# Nanobody design against an antibiotic biosynthesis monooxygenase

The target is an antibiotic biosynthesis monooxygenase from Bacteroidota.

Target sequence: MIVRLVKMTFRPEEVQRFQGLFERWKDKIIGSPGCLALELLHDVEDPCVFFTHSHWRSPADLEAYRVSDVFGNVWPVVKTLFSSPAEAWSTTSEHLLPERKSSTPHLPE

Starting nanobody, numbered sequentially along the chain: QWQLVESGGGLVQAGGSLRLSCTASGFLLRLYVVGWYRQTAGNEREWVAFIYRNGDTLYADSVKGRFTISRDNAKNTVYLQMNSLKPEDTAVYYCAALGPSPDNDLDITTYWGQGTPVTVSS

Folding the sequences together gives this model.
Amino acid sequence: MIVRLVKMTFRPEEVQRFQGLFERWKDKIIGSPGCLALELLHDVEDPCVFFTHSHWRSPADLEAYRVSDVFGNVWPVVKTLFSSPAEAWSTTSEHLLPERKSSTPHLPE
Amino acid sequence: QWQLVESGGGLVQAGGSLRLSCTASGFLLRLYVVGWYRQTAGNEREWVAFIYRNGDTLYADSVKGRFTISRDNAKNTVYLQMNSLKPEDTAVYYCAALGPSPDNDLDITTYWGQGTPVTVSS
């Protein structure tokens, strides 16, 4: 499984445009073969900075998406809205800890 | 090699109409998102309209309802129908074909035309 992060920095006047494009295309993106999860993240400090956080079954599925009609429609337009070049990382999960719950009564911490 | 050529620009009275054409040679426009941009002197190019490979469209707020982008893949051509023209629509109009870059997954391949001037007189 591949965890992919893409950092995007938009011109301020294009932020709402990007949000509209993501709404329009998100269902087609997650519907791509081997896309297991898709999340849009918004930086808490810089209103112009967003990340896509996606999970892909395999490197081959991610590559198939990158040559797909969905990607060919979406990415070229999104890129025109940037104020600086995008950055991306393709990673594997090394550690995943369970979501923390209240466990105080019986675990020494 | 490849070429992208705009035509149909000119001088028109306010309230008038023009139809711009953008024709490709050396590559297939149907494989690309196609956009119209415009530029006034001393300013950066601004996008005006996009047409996606599936035929869906996107317009800038300043032209919505007045401009219509369309494509004819058999003629390897994209059009911009401009109605209800205003003096502020005066610009050089550029056609662009946008697609993914095979060399870098974050880059795009962009073909630009040379531009066609549009002047809207009051």

All structures and binding outcomes here are computed predictions, not laboratory measurements.

## The CDR3 aspartates

Round 1 mutates the binder's Asp105 to Asn and Asp107 to Ile, and predicted binding is far weaker. Asp105 forms salt bridges with the target's Arg4 and Arg66 in the starting design, while Asp107 only grazes target Trp75 and Lys79. The variant has no reliable pose, so the loss of charge beside the arginines is only a likely cause. The starting design stays.

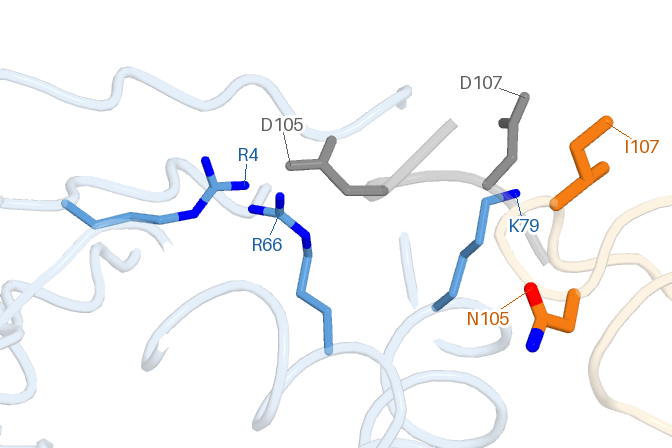
Asp105 to Asn and Asp107 to Ile, laid onto the earlier pose, with old side chains gray, new ones orange, and target Arg4, Arg66 and Lys79 blue. The close-ups each come from a single predicted structure, whose polar contacts are dashed; the text follows the consensus of the predictions, so the two can differ.

## Packing by CDR2 and CDR3

Round 2 changes Tyr52 to Phe and Leu58 to Phe in CDR2. The pair ranks better and becomes the best design so far. Phe52 keeps the tyrosine's contacts with target Trp25, Asn73 and Val77, so the hydroxyl seems dispensable on this largely nonpolar patch. Phe58 rests on target Leu21, as leucine does, and also reaches Arg17. Either mutation could account for the gain.

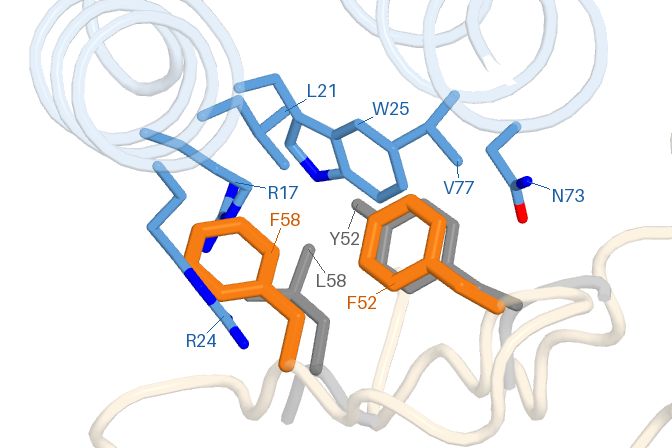
Tyr52 to Phe and Leu58 to Phe, with target Arg17, Leu21, Trp25, Asn73 and Val77.

In round 3, Phe52 to Leu with Ile108 to Pro is predicted to diminish binding sharply. Ile108 in CDR3 lies against target Pro76 and Lys79 beforehand, and the variant cannot be placed with confidence. Proline may distort the loop while position 52 loses its ring.

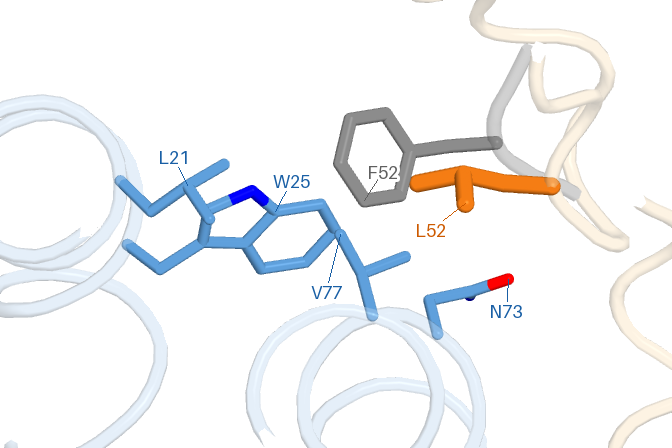
Phe52 to Leu, with target Leu21, Trp25, Asn73 and Val77.

Round 4 pairs Ser101 to Tyr with Asp107 to Ile in CDR3 and ranks far worse. In the best design so far, Ser101 just brushes target Arg66, and Asp107 forms a salt bridge with target Lys79. No dependable pose emerges, but isoleucine cannot make that bridge, and tyrosine may crowd the loop.

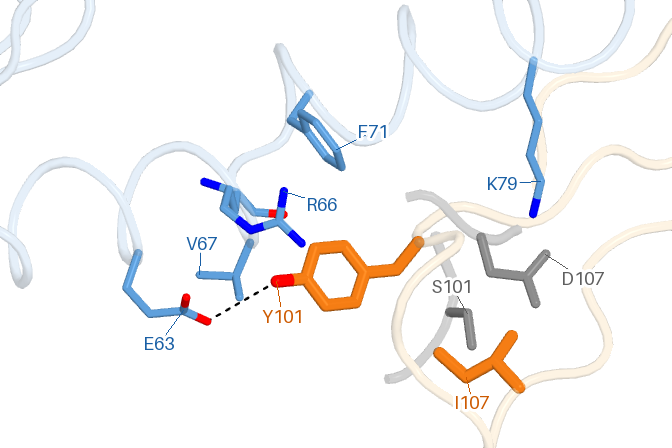
Ser101 to Tyr and Asp107 to Ile, with target Arg66, Phe71 and Lys79.

Leu106 to Ala and Asp107 to Glu, in round 5, are expected to reduce affinity. Leu106 sits against target Trp75, Glu87 and Ala88, with a backbone hydrogen bond to Trp75. Alanine makes only a backbone hydrogen bond to target Lys79, and Glu107 loses the salt bridge despite keeping the charge. CDR2 gains some packing, but binder Pro100 leaves target Phe71 and Asp105 loses its bridge to Arg4, suggesting that CDR3 shifts.

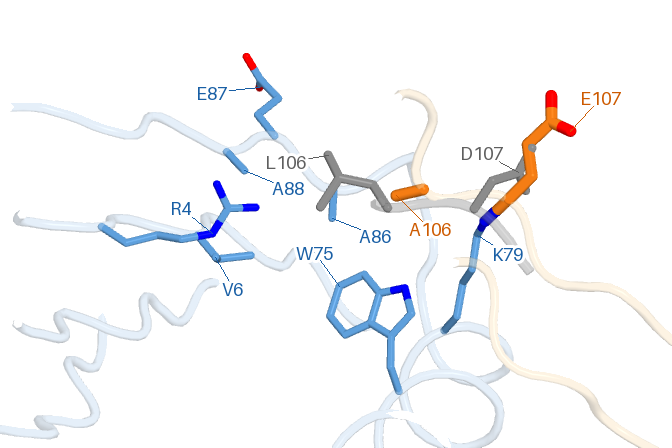
Leu106 to Ala and Asp107 to Glu, with target Trp75, Lys79, Glu87 and Ala88.

Round 6 mutates Phe58 to Trp and Leu98 to Arg, which is predicted to be very harmful. Leu98 in CDR3 normally covers target Pro76, a nonpolar surface that offers arginine no charged partner. Tryptophan may also be too large beside target Arg17 and Leu21. The variant's pose is too uncertain to check either idea.

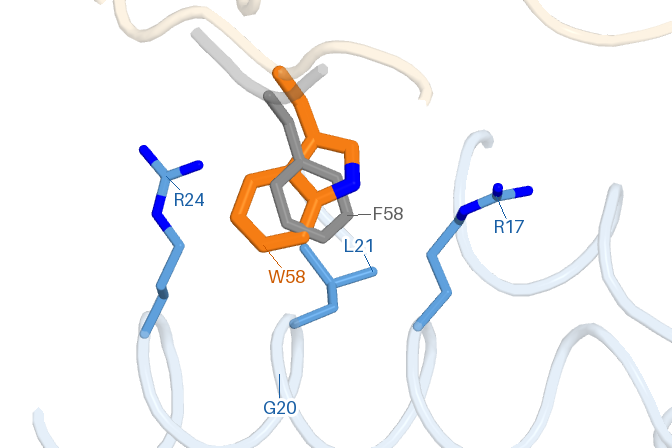
Phe58 to Trp, with target Arg17, Gly20, Leu21 and Arg24.

Round 7 returns Phe52 to Tyr and changes Thr57 to Trp, and predicted binding is much weaker. Tyr52 retains target Trp25 and Asn73 but loses Val77. Trp57 keeps threonine's backbone hydrogen bond to target Arg24 without adding packing. These contacts hardly explain so large a drop, especially as Tyr52 does reach Val77 in the starting design.

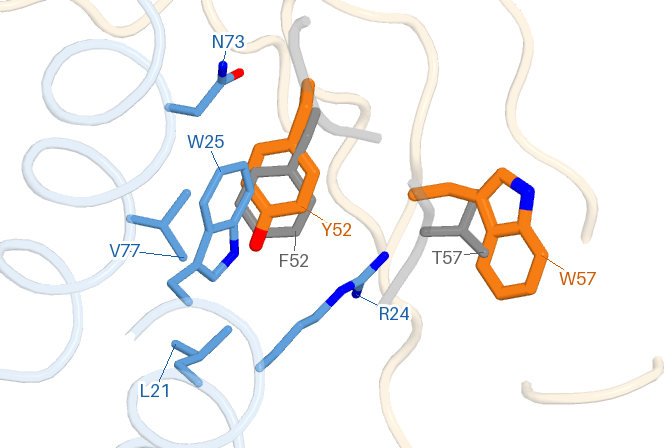
Phe52 to Tyr and Thr57 to Trp, with target Arg24, Trp25, Asn73 and Val77.

With Phe52 to Ser and Pro100 to Tyr, round 8 ranks far worse. Pro100 ordinarily fits against target Phe71 and Gly72, and the variant has no trustworthy placement. Serine probably leaves the target's Trp25 patch uncovered, while tyrosine gives up proline's rigidity and needs more room.

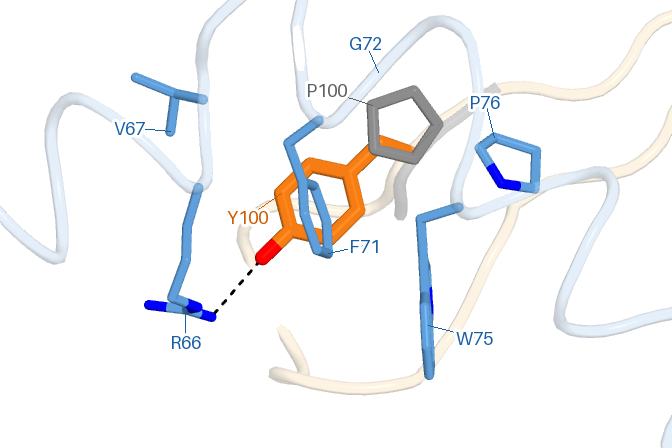
Pro100 to Tyr, with target Phe71, Gly72, Trp75 and Pro76.

Round 9, Phe52 to His with Asp105 to Ile, is expected to reduce affinity greatly. The new contacts cannot be assigned reliably. Histidine is more polar than the ring it replaces on target Trp25 and Val77, and isoleucine cannot pair with target Arg4 as aspartate does, so both sites may suffer.

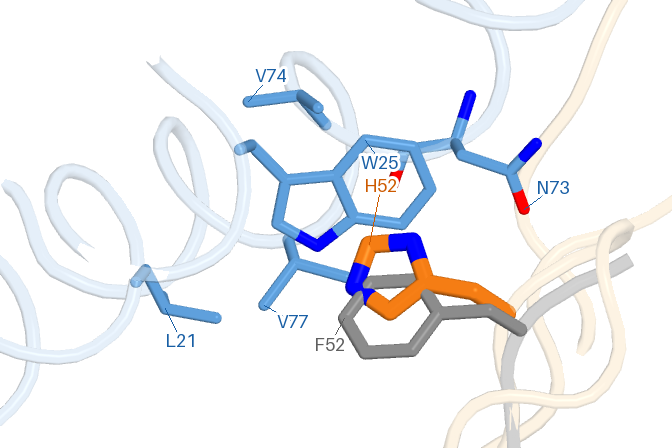
Phe52 to His, laid onto the earlier pose, with target Trp25, Asn73 and Val77.

In round 10, Arg53 to Gln and Phe58 to Thr are predicted to be strongly harmful. Arg53 lies along target Asp69 and Asn73, forming a salt bridge with the former and a backbone hydrogen bond with the latter. The variant lacks a credible pose, plausibly because glutamine has no charge and threonine offers target Leu21 less surface. The round 2 design remains the best so far.

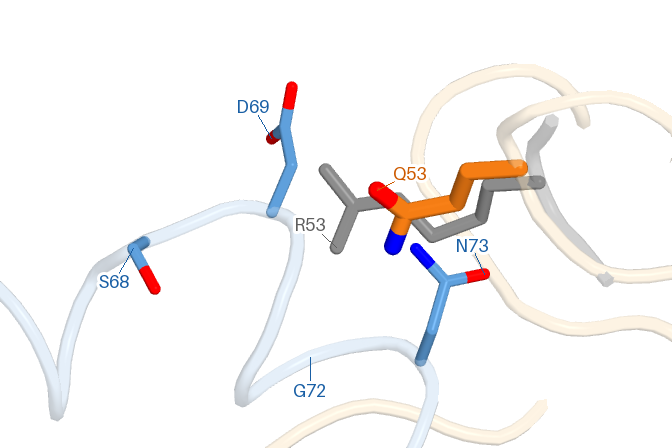
Arg53 to Gln, with target Ser68, Asp69, Gly72 and Asn73.

Round 11 returns Phe58 to Leu and changes Asp103 to Ser. Predicted binding is far stronger, and both mutations carry forward. Leu58 touches target Arg17 and Leu21 just as phenylalanine does, and binder Asn54 now meets target Trp25. Position 103 in CDR3 makes no lasting target contact as either residue. Serine might alter the loop's shape or charge balance, but the contacts do not explain the size of the gain or say which mutation provides it.

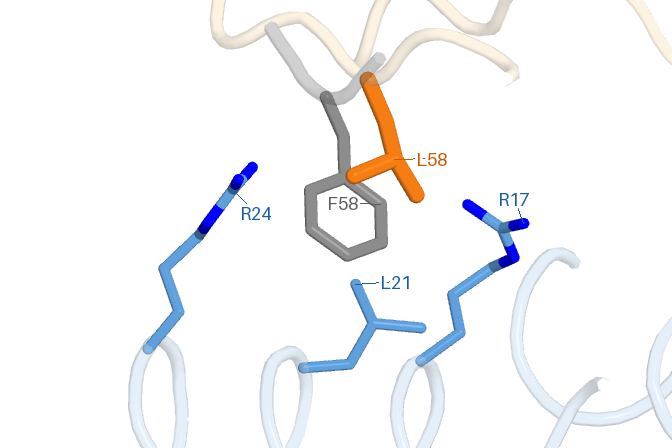
Phe58 to Leu, with target Arg17, Leu21 and Arg24.

## Contacts with the target's strands and helices

Round 12 mutates Asp105 to Ser and Leu106 to Ile, and ranks worse than the best design so far. Ser105 still touches target Arg66 and hydrogen bonds to Arg4, but the salt bridges are gone. Ile106 keeps the contacts with target Trp75 and loses the strand residues Glu87 and Ala88, perhaps because it branches closer to the backbone.

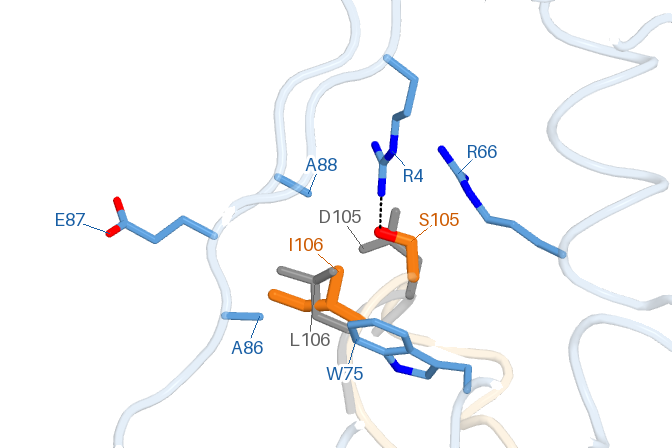
Asp105 to Ser and Leu106 to Ile, with target Arg4, Arg66, Trp75, Glu87 and Ala88.

Phe52 to Leu and Asn54 to Asp, in round 13, are predicted to diminish binding greatly. Leu52 keeps phenylalanine's partners, while Asp54 trades target Trp25 for a salt bridge to Lys28 and a hydrogen bond to Asn73. Binder Trp47 gains target Glu14 and Leu81, and binder Asp56 pairs with target Arg24. However, Thr57 loses its bond to Arg24 and Leu58 leaves Arg17. The added polar contacts may not repay the cost of shedding water and rearranging CDR2.

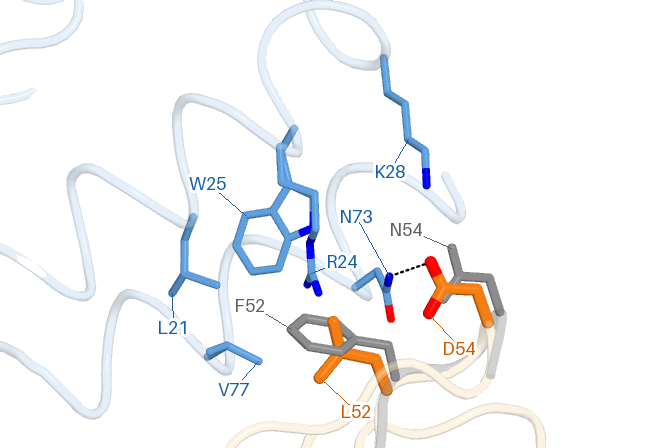
Phe52 to Leu and Asn54 to Asp, with target Arg24, Trp25, Lys28 and Asn73.

Round 14 combines Tyr59 to Asp with Leu106 to Trp, and predicted binding is far weaker. Position 59 loses only a glancing contact with target Arg17. Trp106 leaves target Trp75 and Ala88, lying on Ala86 and Glu87 with a backbone hydrogen bond to Lys79. The large ring probably does not fit where leucine sits.

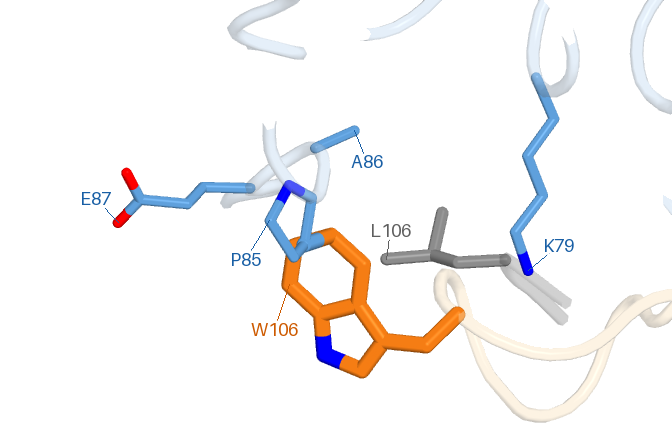
Leu106 to Trp, with the old binder laid onto the new pose beside target Lys79, Ala86 and Glu87.

In round 15, Leu58 to Asp with Asp105 to Glu is predicted to be harmless, ranking about the same, and is not kept. Glu105 preserves the salt bridges to target Arg4 and Arg66, suggesting that charge matters more than length here. Asp58 only skims target Leu21 and Arg24, and binder Asn54 comes off Trp25. Either that packing contributes little or the two mutations offset each other.

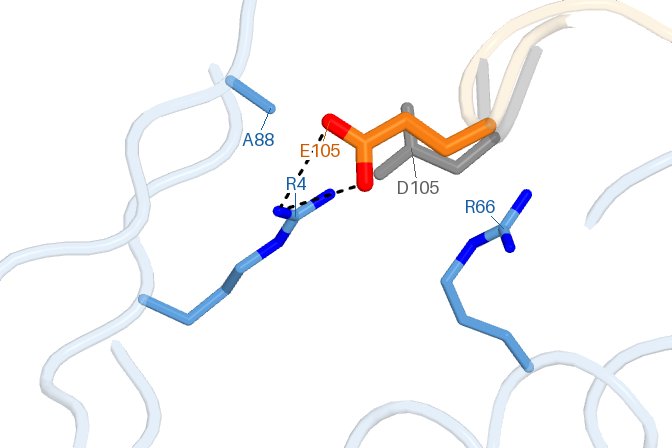
Asp105 to Glu, with target Arg4, Arg66 and Ala88.

Round 16 changes Phe50 to Thr and Leu98 to Tyr, which is expected to reduce affinity sharply. Phe50 in CDR2 presses on target Val77, which threonine scarcely reaches. Tyr98 keeps target Pro76 and adds Thr80, while binder Leu58 moves from target Arg17 to Arg24. Lost cover over Val77 is a plausible cause, though the tyrosine's bulk may contribute.

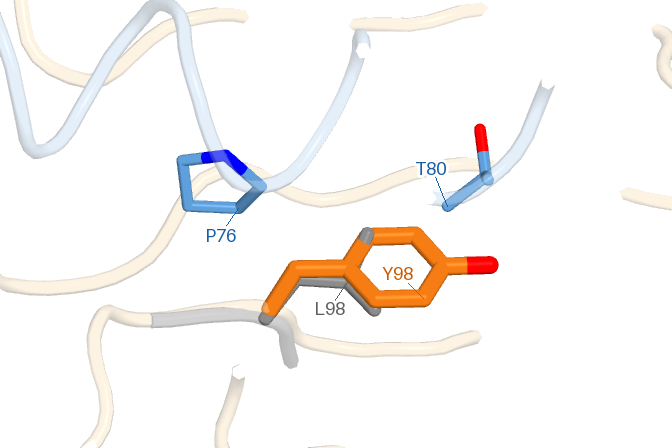
Leu98 to Tyr, with target Pro76 and Thr80.

## The interface as a whole

The best design overall comes from round 11. It differs from the start by Tyr52 to Phe and Asp103 to Ser, ranks far better, and has a confidently predicted interface.

Final sequence: QWQLVESGGGLVQAGGSLRLSCTASGFLLRLYVVGWYRQTAGNEREWVAFIFRNGDTLYADSVKGRFTISRDNAKNTVYLQMNSLKPEDTAVYYCAALGPSPSNDLDITTYWGQGTPVTVSS

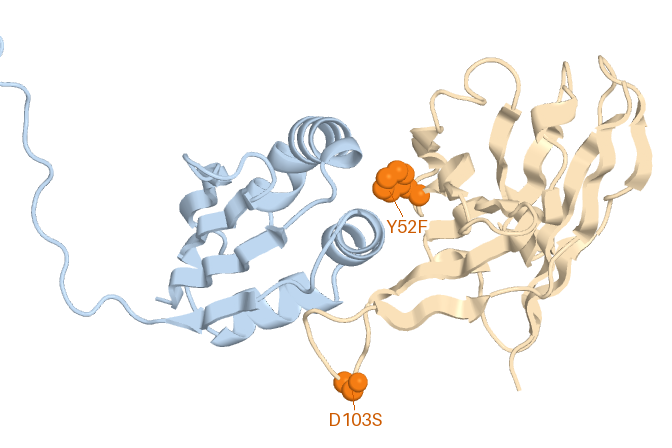
The final complex, with the target pale blue, the binder pale orange and side chains that differ from the start as orange spheres.

The predictions favor nonpolar cover over the target's helices, flanked by matched charges. Because every round changes two residues, preferences at single positions remain inferences. In CDR2, they point to Phe50 and Phe52 over the target's Val77 and Trp25 patch, and to a positive Arg53 facing target Asp69. Leucine suffices at position 58.

In CDR3, the predictions favor Leu98 and Ile108 on target Pro76, a compact Pro100 against target Phe71 and Gly72, and Leu106 spanning target Trp75, Glu87 and Ala88. Position 105 does best with Asp or Glu facing target Arg4 and Arg66, and Ser103 and Asp107 are worth keeping. Designs fare worse when they remove those charge pairs, replace Phe52, reshape Leu106 or introduce bulky Trp or Tyr at the positions tried, even when new contacts appear.